The target was the NIF system FeS cluster assembly NifU C-terminal domain-containing protein.

Target sequence: MLERIERALDQIRPAIRMDGGEVEVVSFDPETGLVTVRMQGACGGCPLSTLTLKMGIERALRSQVPEVKAVQAEF

Starting antibody Fv, numbered sequentially along each chain: VH: EVKLEESGGGLVQPGGSMKLSCVASGFTSSLRLINWVRQSPEKGLEWVAEIDFLFLKGVTYYAESVKGRFTISSDKSKRSVYLQMNNLRAEDTGIYFCSLLLYDFDYWGQGTLVTVSS VL: QAVVTQESALTTSPGETVTLTCRSSTGAITKSEYINWVQEKPDHLFTGLIGGTSVRIPGVPARFSGSLIGDKAALTITGAQTDDEAIYFCALIYSDYTVFGGGTKLTVL

Backbone model:
């Protein structure tokens, strides 16, 4: 499961890195479909982190890993 | 100054087709996230479609009410986004806006009226 | 899909502080949700005010602020002006769709 999630994220990692950030998968809950990630880098708490979470990370995961229903950030 | 200008609206009969245009200017980055939104008295503001140039390289999303009938496309050299609307219905009547999400900044055009009536 | 609910109308006076709220049918609005606020003036003139819950868009007066209050998103106008009479929409941007609230008509008397 985590390997599939990492593979889906690789498609958007260049865009995240251009904004100075990185993403780490922390966990996946198979009952709820919730993925928890950790946002890291110069923008760990920066103004665009929620946009990256919803428009970048959640989209990439939901389009390629049907078991994923939502993504949340740890911090 | 960021500007968005819609065009292409008008009167069309049910079952007809129409193509709307949105031209963006006043910034140097890519188009990032462009949305089509419509307003009608019956439904208020209704999101219609999006094209994502930033994260997913031109991937498109559609509201269920328009899926299969509407197609969003672009011409990056003209900094333009288009909405092709086919098999139009009376409930598609409304003012159509394009909006640009540039970082957290949500910019709107002035709208173009689409009327679907016999 | 989610339903977004706003007050249908609020009345305030010049100089007063007023808070408009935005609630989601799917649960509490947290910092993991992406919320925008947009102002509509006659005739169908839309101006973005707040992006990402709290980020003021360039040119928006400082009296406008966005926040989370309890389980809702909020737009606060500190020191309302007569020019603030308008309809205010919130939008929740999900990964595969966006939902607008019904709008709050703010009257300033």
């Amino acid at each position: 499961m985590l390997e599939r999630i990492e593979r889906a994220l690789d498609q958007i990692r260049p865009a995240i890195r251009m904004d100075g950030g990185e993403v780490e998968v922390v966990s996946f809950d198979p009952e709820t479909g919730l993925v928890t990630v950790r946002m890291q880098g110069a923008c760990g708490g920066c103004p665009l982190s929620t946009l990256t979470l919803k428009m970048g990370i959640e989209r990439a995961l939901r389009s390629q890993v049907p078991e994923v229903k939502a993504v949340q950030a740890e911090f | 100054e960021v500007k968005l200008e819609e065009s292409g609206g008008g009167l069309v009969q049910p079952g007809g087709s129409m193509k709307l245009s949105c031209v963006a200017s006043g910034f140097t980055s890519s188009l990032r996230l462009i949305n089509w939104v419509r307003q009608s008295p019956e439904k208020g503001l209704e999101w219609v479609a999006e094209i994502d140039f930033l994260f997913l390289k031109g991937v498109t999303y559609y509201a269920e009410s328009v899926k299969g009938r509407f197609t969003i496309s672009s011409d990056k050299s003209k900094r333009s986004v288009y909405l092709q609307m086919n098999n139009l219905r009376a409930e598609d009547t409304g003012i159509y806006f394009c909006s640009l999400l540039l970082y957290d900044f949500d910019y709107w055009g002035q709208g173009t009226l689409v009327t679907v009536s016999s | 899909q989610a339903v977004v609910t706003q007050e249908s109308a609020l009345t305030t006076s010049p100089g007063e502080t007023v808070t408009l709220t935005c609630r989601s049918s799917t649960g509490a609005i947290t910092k993991s949700e992406y919320i925008n606020w947009v102002q509509e003036k006659p005739d169908h003139l839309f101006t973005g005010l707040i992006g990402g819950t709290s980020v003021r868009i360039p040119g928006v007066p400082a009296r406008f602020s966005g926040s989370l209050i309890g389980d809702k998103a909020a737009l606060t106008i500190t020191g309302a002006q007569t020019d603030d009479e308008a309809i205010y929409f919130c939008a929740l941007i999900y990964s595969d769709y966006t939902v607008f609230g019904g709008g709050t008509k703010l009257t300033v008397l």

All structures and effects on binding were computed predictions, not measurements.

With heavy-chain S30->G and F55->Q and light-chain S95->V, predicted engagement of the target was about unchanged. Heavy-chain F55 had rested on target T52, M55 and G56; in a shifted pose, the glutamine met target I12. The valine, lacking serine's hydroxyl, lost hydrogen bonds to target E58 and R62, while the glycine gained a backbone bond to target D19. Gains may have offset losses, and the start remained the working design.

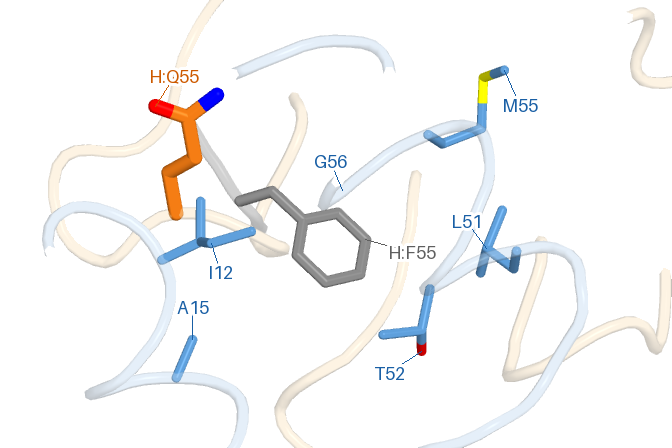
Heavy-chain F55->Q near target I12, T52, M55 and G56, with the old side chain gray, the new one orange and target residues blue. Here and below, any dashes link polar atoms that lie close in one sampled model; the discussion ignores those that don't recur across predictions.

The candidate with light-chain K31->T and S95->I was expected to bind on par with the working design. As the pose moved, the isoleucine in CDR-L3 kept the backbone hydrogen bond to target R59 and traded serine's other bonds for packing on target R59 and R62. The threonine only brushed target K54. Neither mutation was kept.

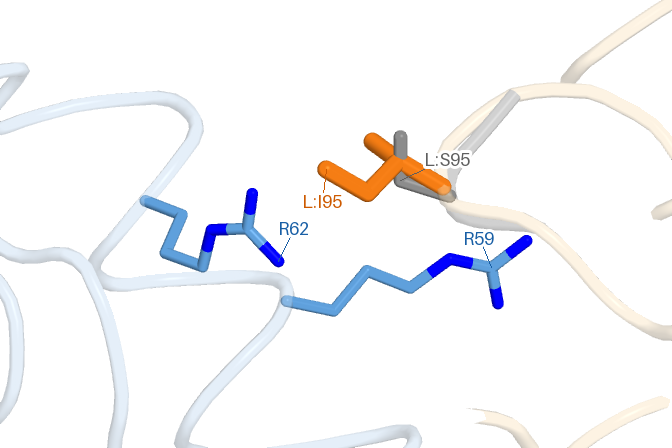
Light-chain S95->I beside target R59 and R62, with the old binder laid onto the new pose.

Under heavy-chain F55->M and Y103->K and light-chain S32->Y, modelled binding stayed roughly level. The binder repositioned, with the methionine on target I12, the lysine on target S49 instead of L48, and the new tyrosine on target L34. The heavy-chain F55 ring seemed replaceable here, but nothing was carried forward.

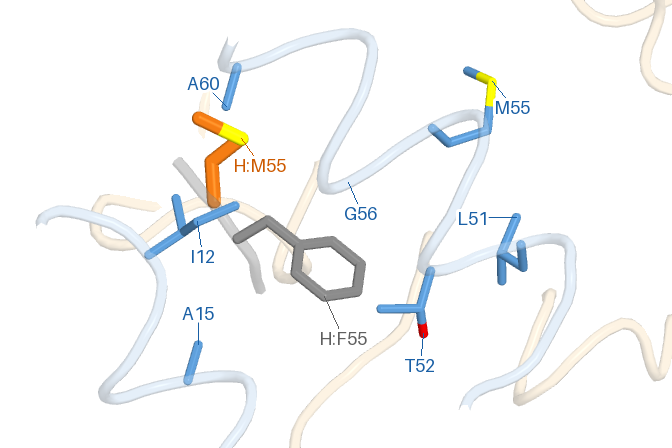
Heavy-chain F55->M among target I12, T52, M55 and G56.

Heavy-chain L33->D and F55->L with light-chain Y34->R appeared neutral in the prediction and were not adopted. The aspartate exchanged packing on target M55 for a salt bridge to target R59. In the altered pose, the leucine lay against target Q11, I12 and Q64, and the arginine left target T50 and L51 for T52 and M55. New polar contacts may merely have paid for lost packing.

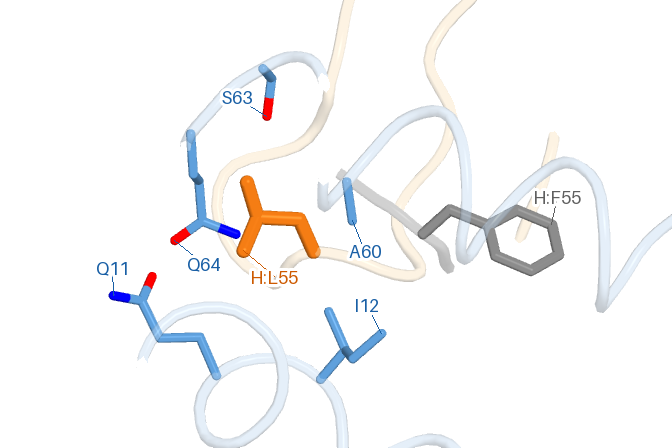
Heavy-chain F55->L near target Q11, I12 and Q64, with the old binder overlaid on the new pose.

For heavy-chain D52->L with light-chain D96->E, the computed verdict was little change, so the working design stood. The leucine gave up a salt bridge to target R59 and settled on target M55 as the pose shifted, while the glutamate preserved the bridge to target R62. Heavy-chain E50, the other acidic partner of target R59, was still present, which may have made the loss tolerable.

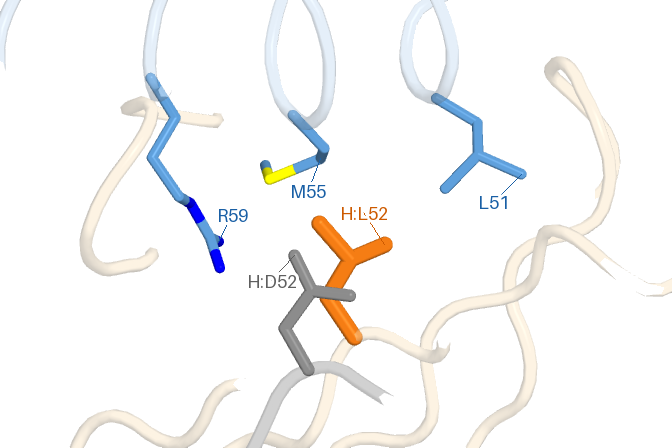
Heavy-chain D52->L with target L51, M55 and R59.

Predicted engagement waned with heavy-chain E50->Y and light-chain S32->Y and S95->E, and the candidate was dropped. No reliable pose emerged, so only the old contacts offered clues. The heavy-chain tyrosine removed a charge that had paired with target R59, and the new glutamate put an acid where serine had bonded to the acidic target E58. Either could have hurt.

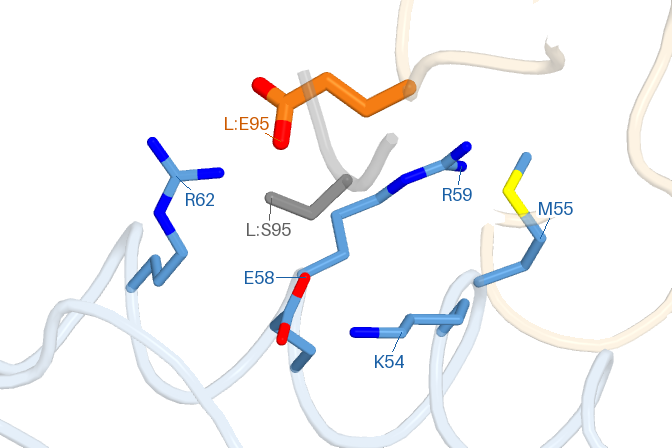
Light-chain S95->E with target E58, R59 and R62.

The variant carrying heavy-chain L54->S and F55->L and light-chain E33->D and Y97->H was expected to match the working design, and did not replace it. In a changed pose, the CDR-H2 serine skimmed target I12, A15 and T52, and the leucine packed on target I12. Neither new light-chain residue held a steady contact. Heavy-chain CDR-H1 gained bonds to target D19, perhaps offsetting light-chain Y34's departure from target T50.

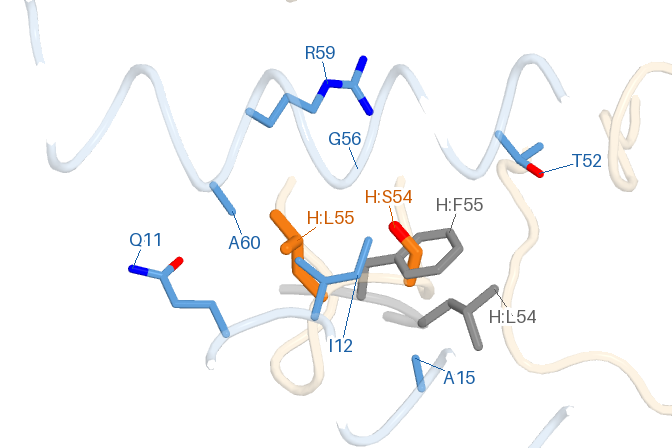
Heavy-chain F55->L and L54->S near target I12, A15 and T52.

With heavy-chain L56->I and light-chain I93->F, Y94->T and S95->I, modelled binding went up, and this became the working design. The pose shifted, taking heavy-chain position 56 from target R59 to P14. In CDR-L3, the phenylalanine offered a broader surface to target M55, the threonine made only glancing contact, and the isoleucine lay along target R59 and R62. Nonpolar cover for the methionine and the arginine stems plausibly helped, though light-chain S95->I had brought no predicted gain in its earlier pairing and no mutation could be credited alone.

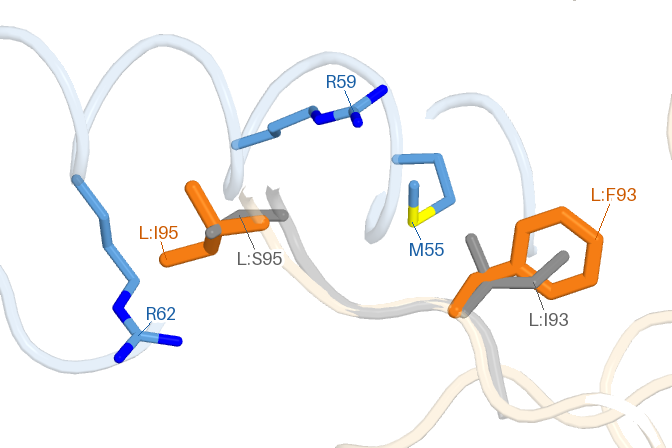
Light-chain S95->I and I93->F against target M55, R59 and R62, with the old binder laid onto the new pose.

Light-chain Y34->F with I95->E appeared to compromise predicted binding and was discarded. The tyrosine had covered target T50, L51 and M55, and the isoleucine target R59 and R62; their replacements could not be placed with confidence. Glutamate at light-chain 95 had again accompanied a decline, possibly through repulsion from target E58, but the missing tyrosine hydroxyl could also have mattered.

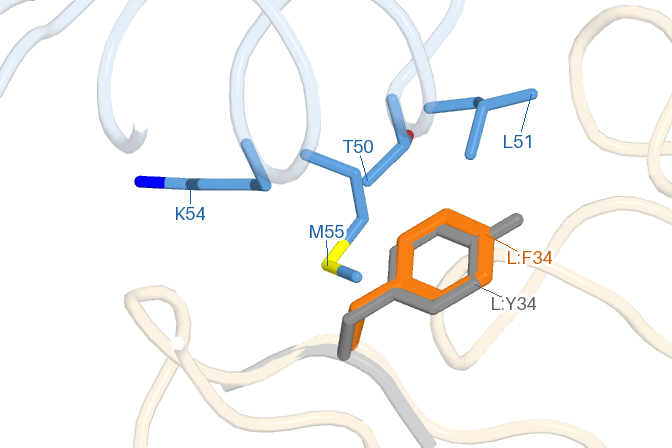
Light-chain Y34->F with target T50, L51, K54 and M55.

For heavy-chain L33->Y and D52->I with light-chain S32->R and D96->L, the computed verdict was much weaker binding, and the working design was retained. The complex had no dependable pose. Two acids near target R59 were gone, an arginine had been added near the like-charged target K54, and a bulky ring replaced the leucine on target M55. Since leucine at heavy-chain 52 had been tolerated, losing that salt bridge was probably not the whole cause.

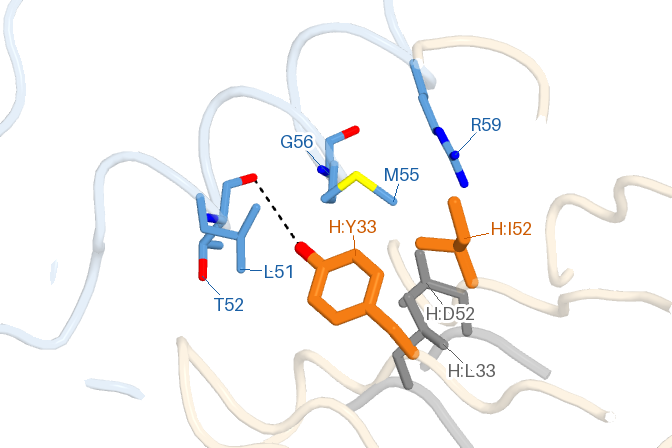
Heavy-chain L33->Y and D52->I with target L51, M55 and R59.

Predicted engagement fell sharply with heavy-chain E50->Y, F53->M and Y103->S, which were set aside. The model found no convincing arrangement. Heavy-chain F53 and Y103 had only grazed the target, whereas heavy-chain E50 had formed a salt bridge with target R59. Both candidates with tyrosine there had fared worse, suggesting that the glutamate mattered, although it was never changed alone.

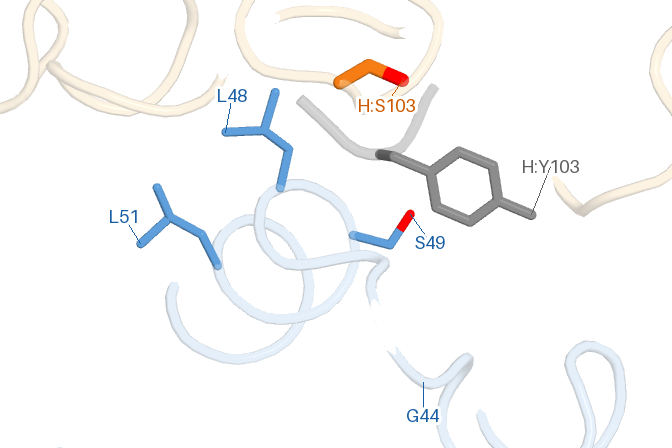
Heavy-chain Y103->S near target G44, L48, S49 and L51.

The candidate with heavy-chain F55->T, I56->Y and L101->I and light-chain S32->F was expected to bind about as well as the working design, which stayed in place. With the binder reoriented, the small threonine only brushed target Q11 and I12, and the tyrosine lost hold of target P14. The isoleucine packed on target L51 and T52, the phenylalanine on target A70, and heavy-chain L31 on target A15 and I16, possibly compensating.

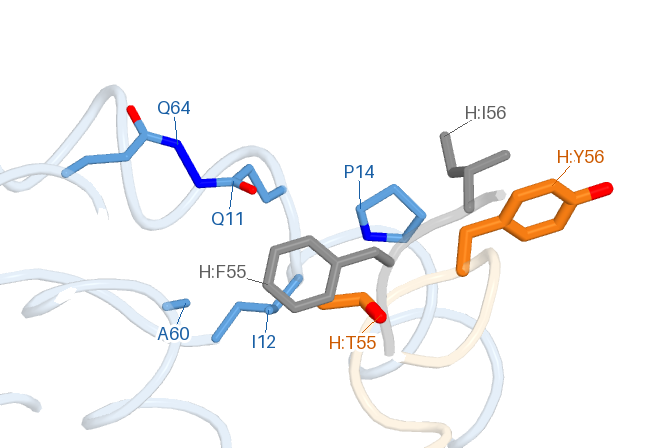
Heavy-chain F55->T and I56->Y near target Q11, I12 and P14.

Modelled binding rose with heavy-chain L33->M and Y103->K, and both entered the working design. Leucine in CDR-H1 had packed on target M55; the longer, flexible methionine reached target L51 as well. The lysine packed on target S49, which tyrosine had only skimmed, and heavy-chain R32 gained a hydrogen bond to target T52. The lysine had appeared in a neutral candidate before, hinting at the methionine's wider hydrophobic reach without isolating it.

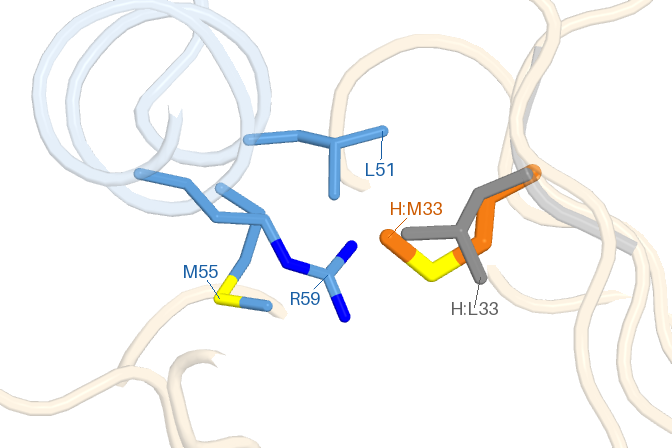
Heavy-chain L33->M with target L51, M55 and R59.

Heavy-chain M33->Q and D104->S with light-chain F93->Y were predicted to weaken binding and were not kept. The polar glutamine left target L51 and M55 for T52, and the serine lost the aspartate's hydrogen bonds to the backbone of target T50 and L51. The tyrosine stayed on target M55 and added R59. As the pose moved, heavy-chain R32 and L101 also released target L51, and new bonds to target D19 apparently did not make up the loss.

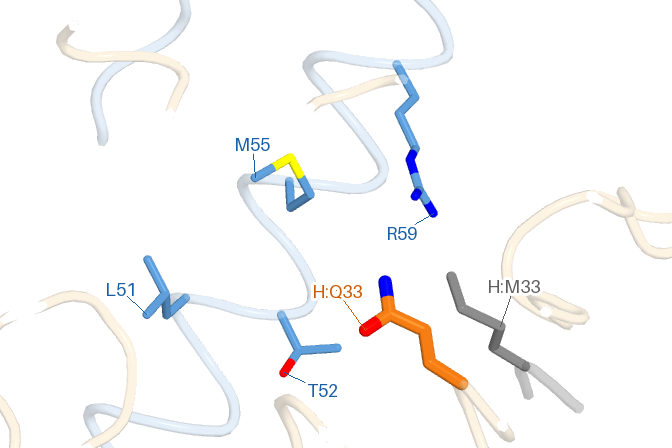
Heavy-chain M33->Q with target L51, T52, M55 and R59.

For heavy-chain L54->S with F55->L, the computed verdict was weaker binding, leaving the working design as it was. The serine only grazed target I12 and G56, where leucine had packed, while position 55 stayed on target I12. Heavy-chain R32 and K103 lost contact with target T52 and S49 respectively. The same pair had been part of a neutral candidate earlier, so its cost seemed to depend on the surrounding residues.

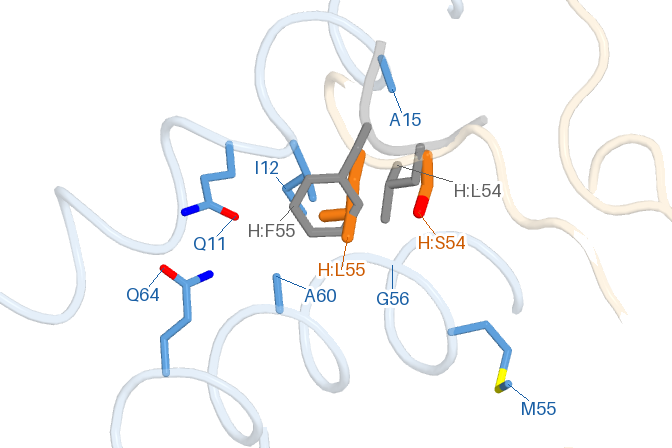
Heavy-chain L54->S and F55->L near target Q11, I12, A15 and G56.

Predicted engagement dropped steeply with heavy-chain L101->M and light-chain K31->D and G52->I, and the candidate was rejected. The methionine kept the contact with target L51, and the aspartate remained marginal beside target K54. The isoleucine in CDR-L2 packed on target T50 and L51, while light-chain Y34 lost those same partners. Bulk in place of glycine may have crowded out a more useful contact.

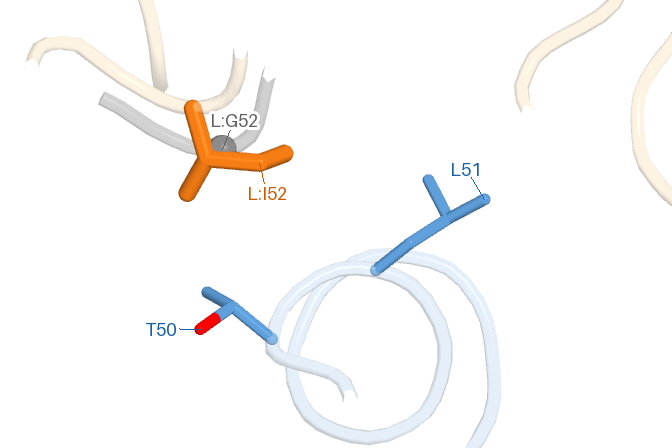
Light-chain G52->I against target T50 and L51.

The variant with heavy-chain F55->I and light-chain K31->R, G52->R and I95->G was expected to bind far more weakly, and was not taken forward. Light-chain R52 pressed on target L51, and in the shifted pose heavy-chain R32 and M33 lost that residue, the former ending up near the like-charged target R59. The isoleucine came off target I12, the glycine gave up packing on target R62, and light-chain R31 found no steady partner. Crowding at light-chain 52 was again one possible cause among several.

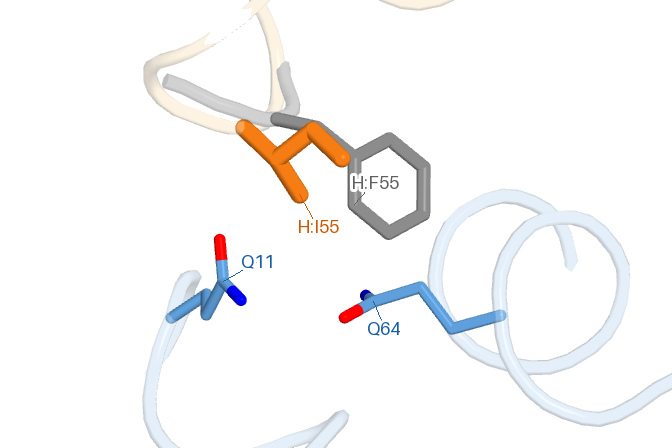
Heavy-chain F55->I near target Q11 and Q64, with the old binder overlaid on the new pose.

With heavy-chain S30->G, R32->H and L54->S, modelled binding increased, and the candidate became the working design. The histidine made no steady contact, but heavy-chain L31 took arginine's place on target L51 and T52 and formed a backbone hydrogen bond to target D19. The glycine lightly touched target A15, M18 and D19, and the serine packed on target I12. CDR-H1 may have seated better, although with heavy-chain L54->S now seen in neutral, weaker and stronger predictions, individual contributions stayed unresolved.

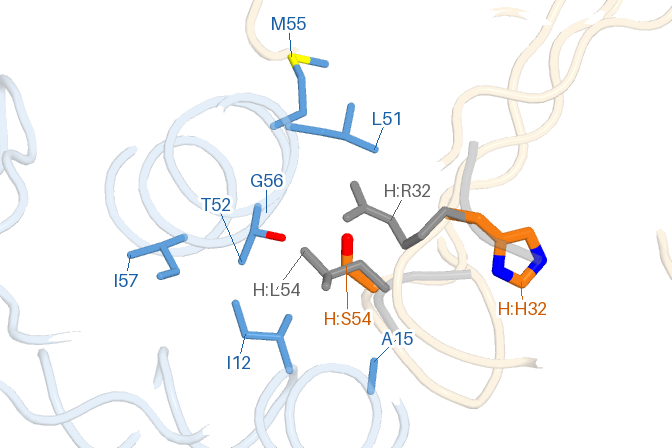
Heavy-chain L54->S and R32->H near target I12, L51, T52 and G56.

That candidate was the best overall, with a confidently modelled interface and much stronger predicted binding than the start. It carried heavy-chain S30->G, R32->H, L33->M, L54->S, L56->I and Y103->K, and light-chain I93->F, Y94->T and S95->I.

Final sequence: VH: EVKLEESGGGLVQPGGSMKLSCVASGFTSGLHMINWVRQSPEKGLEWVAEIDFSFIKGVTYYAESVKGRFTISSDKSKRSVYLQMNNLRAEDTGIYFCSLLLKDFDYWGQGTLVTVSS VL: QAVVTQESALTTSPGETVTLTCRSSTGAITKSEYINWVQEKPDHLFTGLIGGTSVRIPGVPARFSGSLIGDKAALTITGAQTDDEAIYFCALFTIDYTVFGGGTKLTVL

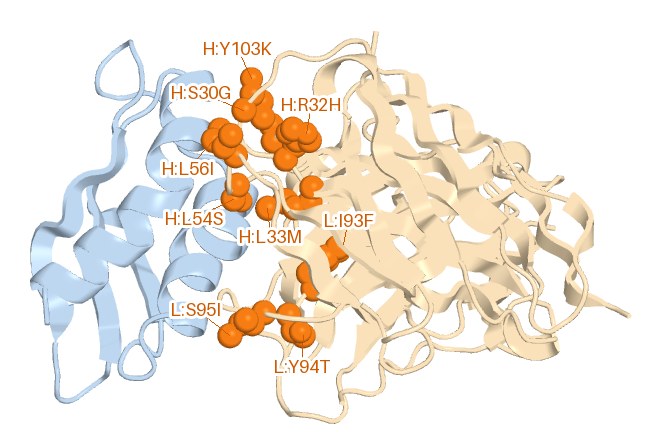
The final complex, with the target pale blue, the binder pale orange and side chains that differ from the start as orange spheres.

The predictions favored nonpolar cover for target L51 and M55, supplied by heavy-chain L31, M33 and L101 and the rings of light-chain Y34 and F93. They favored acids at heavy-chain 50 and 52 facing target R59, with position 50 apparently the less dispensable. Heavy-chain Y61 packed on that arginine, and a nonpolar light-chain I95 lay along both it and target R62. Heavy-chain D104 provided hydrogen bonds to the backbone of target T50 and L51, and the heavy-chain L31 backbone bonded to target D19. Heavy-chain 54 to 56 covered target Q11, I12 and P14, with position 55 accepting varied side chains in several candidates.

The predictions disfavored tyrosine at heavy-chain 50, glutamate at light-chain 95, bulk at light-chain 52, and combinations that stripped packing from target L51 in the improved designs. Every candidate had combined mutations, so these preferences remained inferences from groups of changes.